Fitting a minibinder to an arginine-rich site on a nitroreductase

Arginines are long, flexible and comfortable in water, while glycines offer little to hold except backbone. This site on a nitroreductase from Actinomycetes mixes the two with a few hydrophobic side chains, and a binder has to make up for the water it displaces from all of them.

The target sequence is: MARNGAEQGGSGQGGLELAGVIADRWSPRAFDAGAALGEDEARSLFEAARWAASHGNTQPARFLLARRGEPAHERVFAALSRGNRTWAGSASALVVAALATSDAKGPLPNAEFGLGLAVQNLVLQAVQLGLVAHQMGGFDPEALREALSIPGDVRPVVVIAVGREGDGSDLPEDLRAKDERPRKRKPLAETVFSGKWGEAAFTPETPATS

The starting design, a 77-residue minibinder, is: RREPTPEEQARLERLKRKLRAHLRGEAVGETVPTNEDLSWFGRLAEELGDPKAPDVTVTYDDDLDDLVAAVLAYLES

In silico complex, binder last:
């Protein structure tokens, strides 16, 4: 079921084709609390992340996998913001995505960009496997460092809820309503330029009628 | 449950003005609310223990304007 595409942001007749995992990606809050993340599924997610490009192949991405029911899961959950604690505990797993700022050879260049590439591979692989993933910035990173003994040269950046989509029966109504809102993106004319910065690379597809 | 300190109250008043300017399309420069402003409010609200305070969550697919409106409504109540 496609959730993304040019027709989602207003388009002409000739709709753009997206890879299916990109077209289907979104960030639900309704998770199936009875679904577990299987060992092969977990390996597949992190294998996808492992093949991400990085500056100089320095591979700055680091992950902590906390499956529901493990002591580590309770520690990650407790570090989430109050709002994220109302829904994210139903996911099969919480994944701390962090970057290494250095290694034995010195500082790692562009590490946050490299982490983003790895996380997006993980998220798209989740969609391919029939899973969903939701990245959260709402957590207390110092509480998380202490709870998981994360070293000072590793910086937690996002926590990812991973699991199977649920029906939302236990989700508070305001969060269910958020998940039902239309998703919006800026037009390509505002984000892609050609020639000079600020000059749109593509003509808008369809002006408003009349 | 506790009350804000004078420094916290002053920062809340500055935050309120930034959020108003943002929703009016008038925010420029230092009046633009930042992600740190909203994260700070969320941490403060948890410390104060007010159950009516909105949940301040920043996720990677939510629209920021909805969060801004909710926080402003709370601060103005």
């Amino acid at each position: 079921m496609a959730r993304n595409g040019a027709e989602q942001g207003g388009s002409g007749q000739g709709g753009l084709e997206l890879a299916g995992v990109i077209a289907d990606r979104w960030s639900p809050r309704a998770f199936d609390a009875g679904a577990a993340l299987g060992e092969d599924e977990a390996r597949s997610l992190f294998e996808a992340a492992r093949w991400a490009a990085s500056h100089g192949n320095t591979q700055p991405a680091r992950f902590l996998l906390a499956r529901r029911g493990e002591p580590a899961h309770e520690r990650v959950f407790a570090a989430l913001s109050r709002g994220n604690r109302t829904w994210a505990g139903s996911a099969s797993a919480l994944v701390v995505a962090a970057l290494a700022t250095s290694d034995a050879k010195g500082p790692l260049p562009n590490a946050e960009f490299g982490l983003g590439l790895a996380v997006q591979n993980l998220v798209l692989q989740a969609v391919q496997l029939g899973l969903v993933a939701h990245q959260m910035g709402g957590f207390d990173p110092e509480a998380l460092r202490e709870a998981l003994s994360i070293p000072g040269d590793v910086r937690p950046v996002v926590v990812i809820a991973v699991g199977r989509e649920g029906d939302g029966s236990d989700l508070p109504e305001d969060l269910r309503a958020k998940d039902e809102r239309p998703r919006k993106r800026k037009p390509l004319a505002e984000t892609v330029f050609s020639g000079k910065w600020g000059e749109a690379a593509f003509t808008p597809e369809t002006p408003a009628t009349s | 449950r506790r009350e804000p300190t004078p420094e916290e109250q002053a920062r809340l008043e500055r935050l309120k003005r930034k959020l108003r300017a943002h929703l009016r399309g008038e925010a420029v420069g230092e009046t633009v609310p930042t992600n740190e402003d909203l994260s700070w409010f969320g941490r403060l609200a948890e410390e104060l223990g007010d159950p009516k305070a909105p949940d301040v969550t920043v996720t990677y697919d939510d629209d920021l304007d909805d969060l801004v409106a909710a926080v402003l409504a709370y601060l103005e109540s």

The binder meets the target through its second helix, a long loop that includes positions 53 to 63, and position 66 in its third helix. Each variant is made from the best design so far and compared with it. All structures and binding effects here are computed, not measured.

Under S39V+T57E, the predicted affinity moves sharply upward. In helix 2, S39 has no steady contact, whereas valine rests against the target's G138 and F139. In the loop, glutamate keeps threonine's contact with target G83 and adds salt bridges to R29 and K178. Extra burial and charge pairing may each help, though their shares cannot be separated. This becomes the best design so far.

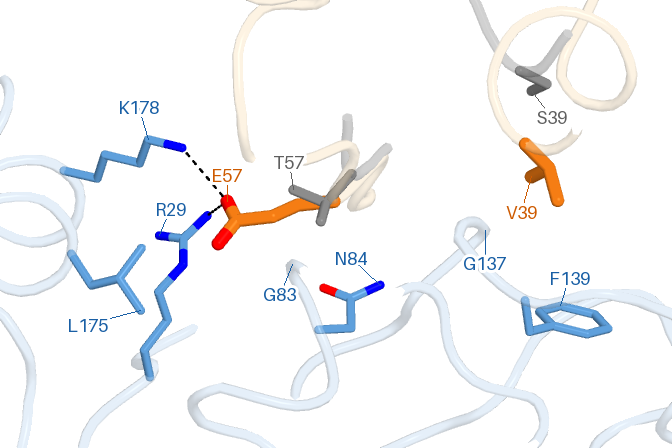
T57E and S39V, with old side chains in gray, new ones in orange and target residues in blue, including R29, G83, F139 and K178. In every panel, a dashed line is a polar contact in that particular model; the discussion ignores those that don't recur across predictions.

Predicted binding under D55E+V56I+D62M is impaired. E55 still pairs with the target's R82, and I56 adds contacts with S81 and G83. Methionine at loop position 62, however, gives up the salt bridge to target R29, and the binder's neighboring D61 loses its bridges to R25 and R185. Those losses probably outweigh the new packing, and the edits are dropped.

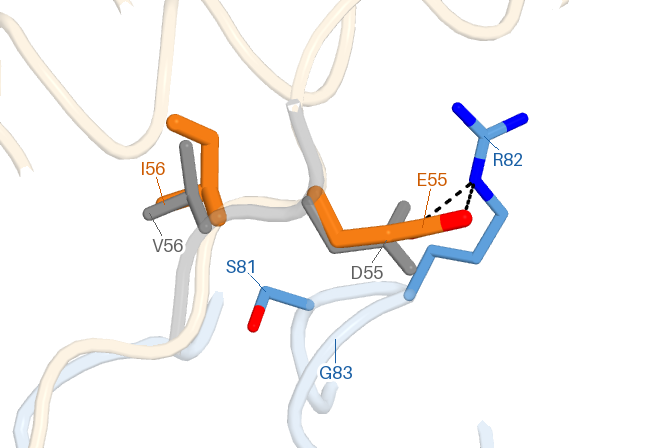
V56I and D55E beside target S81, R82 and G83.

Once V39Y+D55W+V56T is in place, the binder is expected to hold the target much more loosely. Y39 shifts toward target D140, and W55 spreads onto T86 and L175 but cannot form aspartate's salt bridge to R82. Position 56 loses its backbone hydrogen bond to target S81, and the binder's E57 parts from R29. The large rings may push the loop out of position. None of these edits is kept.

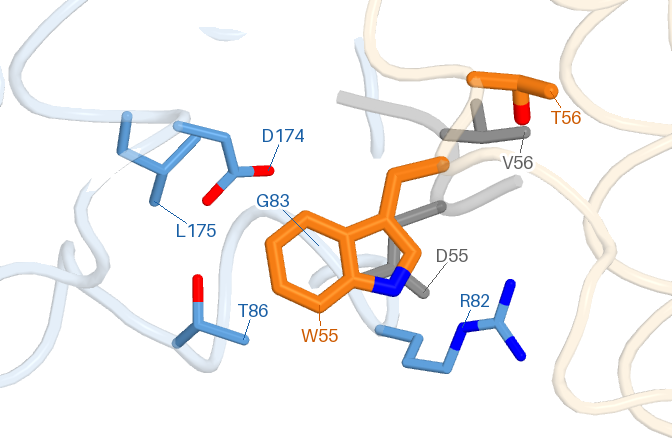
D55W and V56T with target R82, G83, T86 and L175.

For V39E+E57D+D62Y, the predicted outcome is a large loss of affinity. E39 only grazes the target where valine was packed, and Y62 exchanges the R29 salt bridge for contact with target R183. The shorter D57 still reaches R29 and K178 but leaves G83 and N84. Backbone hydrogen bonds to target G138 and Q135 also disappear, suggesting a poorly seated loop, and the variant is set aside.

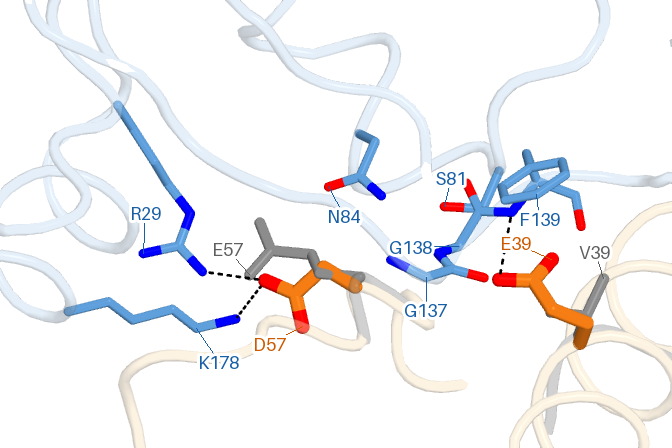
E57D and V39E among target R29, N84, G138, F139 and K178.

D55Q+V56H+V58T weakens modelled binding. Q55 stays against the target's R82 without a charge to pair with it, while H56 adds packing on S81. At loop position 58, threonine is shaped like valine but more polar, and it loses the packing on target G137 and the backbone bond to G138. Either position 55 or 58 could explain the decline, and the best design so far stands.

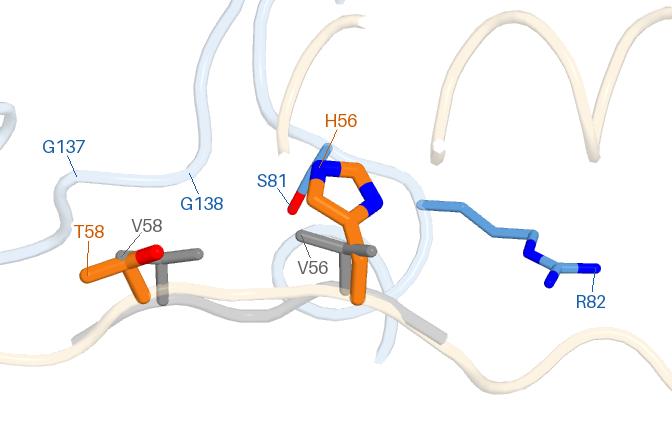
V56H and V58T near target S81, R82, G137 and G138.

Under R43N+V58S+D66Y, the computed affinity hardly moves. In helix 2, a salt bridge from position 43 to the target's D140 becomes a hydrogen bond. S58 loses the backbone bond to G138 but stays against G137. Y66 leans on target R181 in place of aspartate's salt bridge, and the binder's D62 picks up that pairing, which may compensate. The variant is not carried forward.

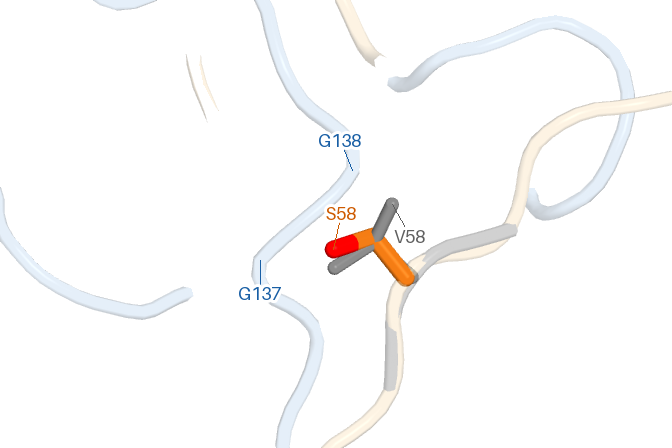
V58S next to target G137 and G138.

Binding under N35F+V58T is predicted to be severely impaired. The binder's N35, in helix 2, hydrogen-bonds to the backbone of target G137, whereas phenylalanine finds no stable partner. T58 again loses valine's packing on G137, and now reaches G138 through its side chain instead of its backbone. A poorer fit around these glycines is a plausible cause, and both edits are discarded.

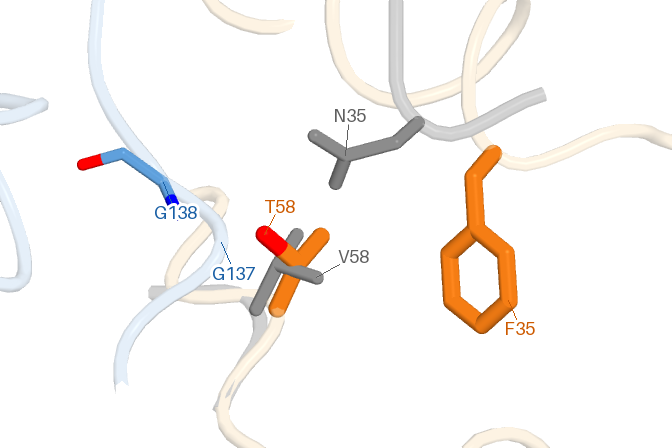
V58T and N35F with target G137 and G138.

With R43K+E46Y in place, the binder is modelled to bind more loosely. Lysine preserves the salt bridge to the target's D140. Tyrosine, a turn further along helix 2, still lies against R82 but forfeits glutamate's salt bridge to R85. That makes position 46 the likelier source of the loss, although it is not tested alone. Neither edit stays.

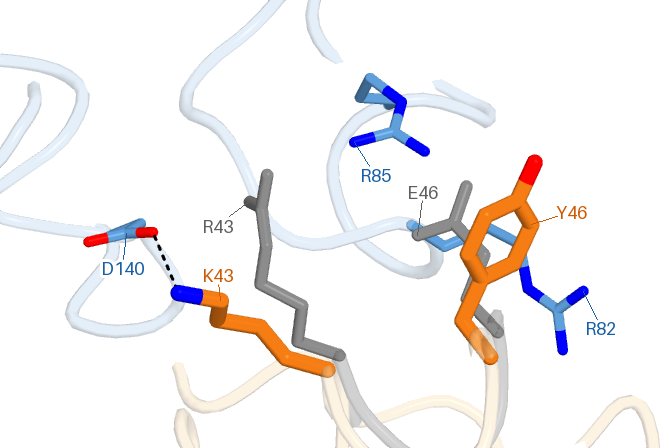
E46Y and R43K beside target R82, R85 and D140.

For E46Q+D62A, the prediction is a steep fall in affinity. Q46 reduces the salt bridge with target R85 to a hydrogen bond, and A62 scarcely reaches R29, the aspartate's former partner. Neither edit adds appreciable bulk, so the removal of negative charge facing arginines is the simplest reading. The best design so far keeps both acids.

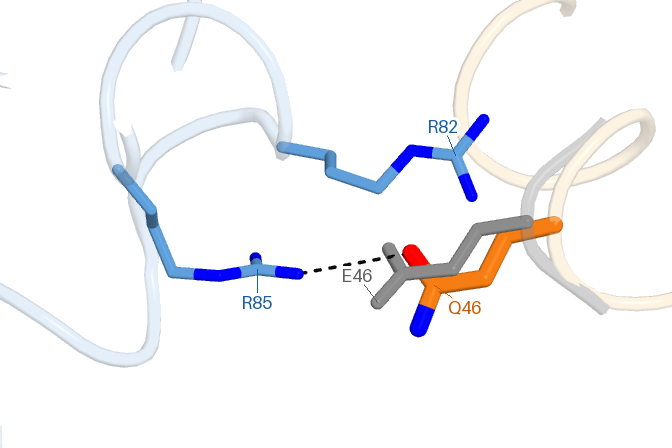
E46Q with target R82 and R85.

E57V+V58W+T59Q greatly weakens predicted binding. Where T59 simply rests on the target's H134, glutamine hydrogen-bonds to N84, H134, G137 and G138. But V57 cannot pair with R29 or K178, and the bulky W58 loses the backbone bond to G138. The binder's N35, E46 and V56 also lose polar contacts. The new hydrogen bonds apparently cannot cover these costs, and the edits are dropped.

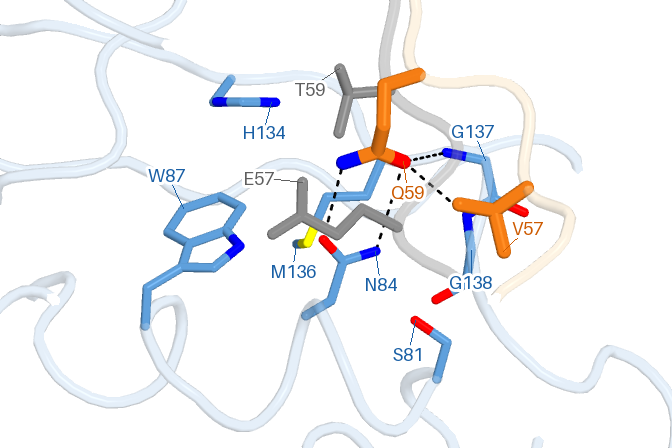
T59Q and E57V among target N84, H134, M136, G137 and G138.

Under V39E+E57F+D61S, the expected affinity moves far downward. The edits remove the valine that sits on target F139, the glutamate that pairs with R29 and K178, and the aspartate that pairs with R25 and R185. The binder can no longer be placed reliably, so there are no trustworthy new contacts to explain the result. The variant is set aside.

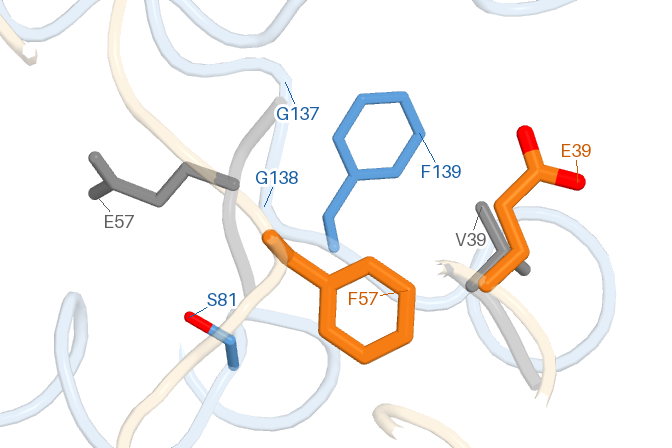
E57F and V39E near target S81, G137, G138 and F139, with the old binder laid onto the new pose.

Predicted binding under G42D+R43N is improved. G42 in helix 2 makes no lasting contact, but aspartate there nestles against the target's S81 and R82, engaging both the backbone and the charge of R82. N43 again trades the D140 salt bridge for a hydrogen bond. The contacts point to D42, though no variant isolates it. Both edits enter the best design so far.

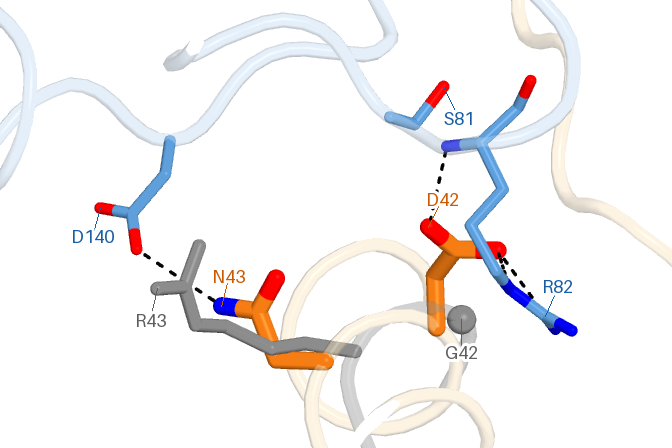
G42D and R43N beside target S81, R82 and D140.

Once D55N+Y60L is introduced, the binder is predicted to grip less tightly. Leucine keeps tyrosine's backbone bond to target Q135 and its packing on Q135, M136 and V158, albeit with a smaller side chain. N55 turns the R82 salt bridge into a hydrogen bond. Lost charge, reduced hydrophobic bulk or both may be responsible, and neither edit is retained.

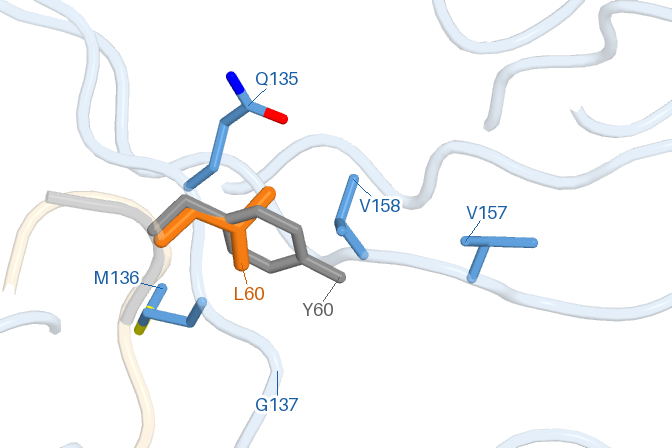
Y60L against target Q135, M136 and V158.

For N35D+D55E+D66E, the computed outcome is a gain of affinity. D35 touches target G137 without asparagine's hydrogen bond, E55 lies along R82 without the former salt bridge, and E66 maintains the pairing with R181. These contacts alone do not explain the gain. It may come from the extra negative charge or from a better seated loop, since the binder's E57 and V58 add contacts with N84, and V58 also with G138. This is now the best design so far.

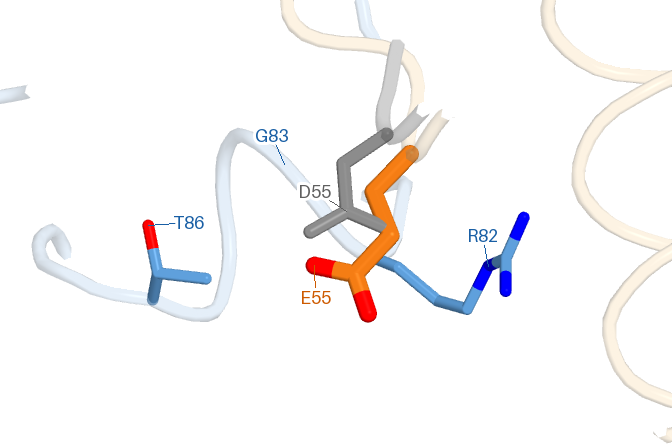
D55E near target R82, G83 and T86.

V56S+V58H strongly weakens binding in the prediction. Most backbone hydrogen bonds at these loop positions survive, but the valines' packing on target S81, G137 and G138 is gone. So are the hydrogen bonds from position 58 to N84 and from the binder's E57 to W87. Compact side chains seem to help seat this stretch, and both valines stay.

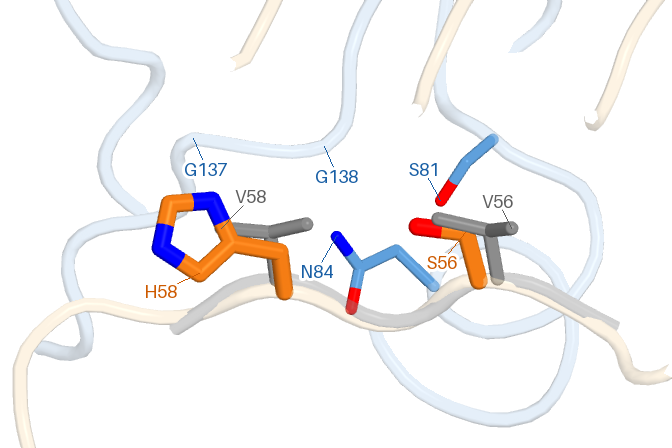
V58H and V56S with target S81, N84, G137 and G138.

Under D42G+A45K+E57K, the predicted affinity drops steeply. The edits remove the aspartate that holds target R82, replace a helix 2 alanine at the edge of that arginine with lysine, and reverse the charge facing R29 and K178. Repulsion is a reasonable guess, but the modelled placement is too uncertain to show new contacts. The variant is discarded.

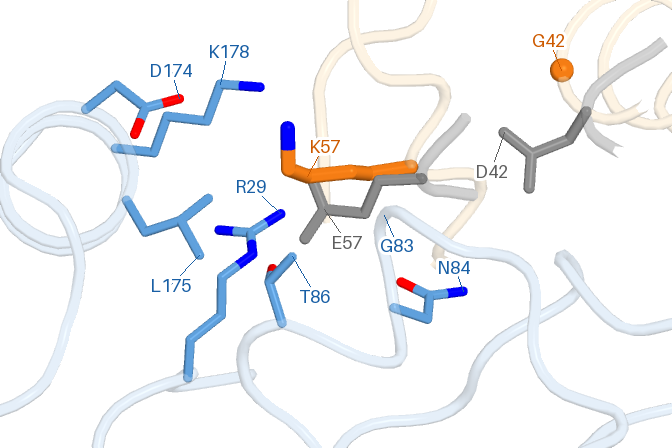
E57K and D42G with target R29, G83, N84 and K178.

Binding under D61T+D62S is expected to be impaired. The binder's D61 pairs with target R25, R183 and R185 and hydrogen-bonds to S27, whereas threonine turns to R29 and H134. S62 hardly contacts R29, with which aspartate formed a salt bridge. Neutral hydroxyls appear to be an incomplete substitute for carboxylates among these arginines, so the aspartates remain.

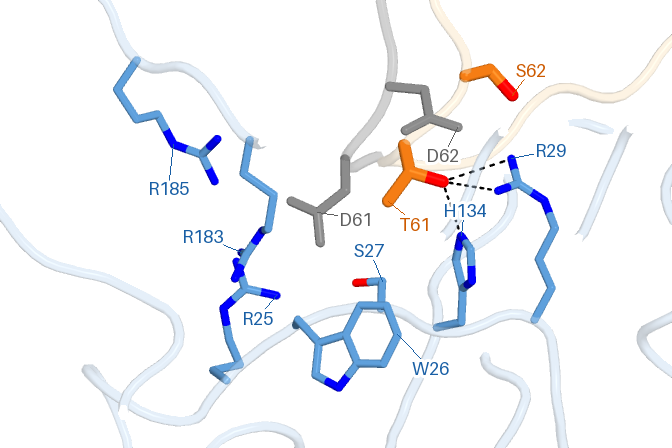
D61T and D62S among target R25, S27, R29, H134, R183 and R185.

The best design overall carries N35D+S39V+G42D+R43N+D55E+T57E+D66E. It is predicted to bind far better than the start, with a confidently modelled interface.

Its sequence is: RREPTPEEQARLERLKRKLRAHLRGEAVGETVPTDEDLVWFDNLAEELGDPKAPEVEVTYDDDLDELVAAVLAYLES

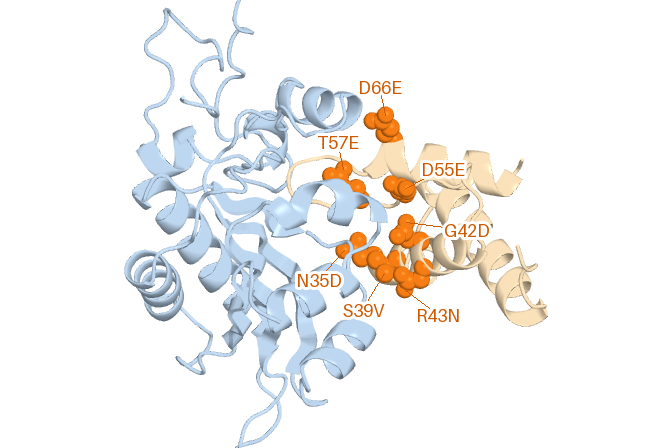
The whole final complex, with the target in pale blue, the binder in pale orange and side chains that differ from the start as orange spheres.

Because every variant combines edits, the lessons for single positions are inferences. Above all, the predictions favor acids that meet the target's basic residues: binder D42 at R82, E46 at R85, E57 between R29 and K178, D61 among R25, R183 and R185, and D62 at R29. Positions 35, 55 and 66 are also acidic in the best design, although 35 and 55 form no salt bridge there, and 66 accepts tyrosine in one combination. Position 43 can meet target D140 with a neutral amide.

Between the charges, the predictions favor a loop whose backbone hydrogen-bonds directly to the target, compact valines at binder positions 39, 56 and 58, and Y60 against the target's M136 and V158. Serine at 58 appears tolerable in one setting. They disfavor large rings at 35, 39 or 55 through 58, glutamate at 39, neutral replacements for the main paired acids, and added positive charge facing the target's arginines.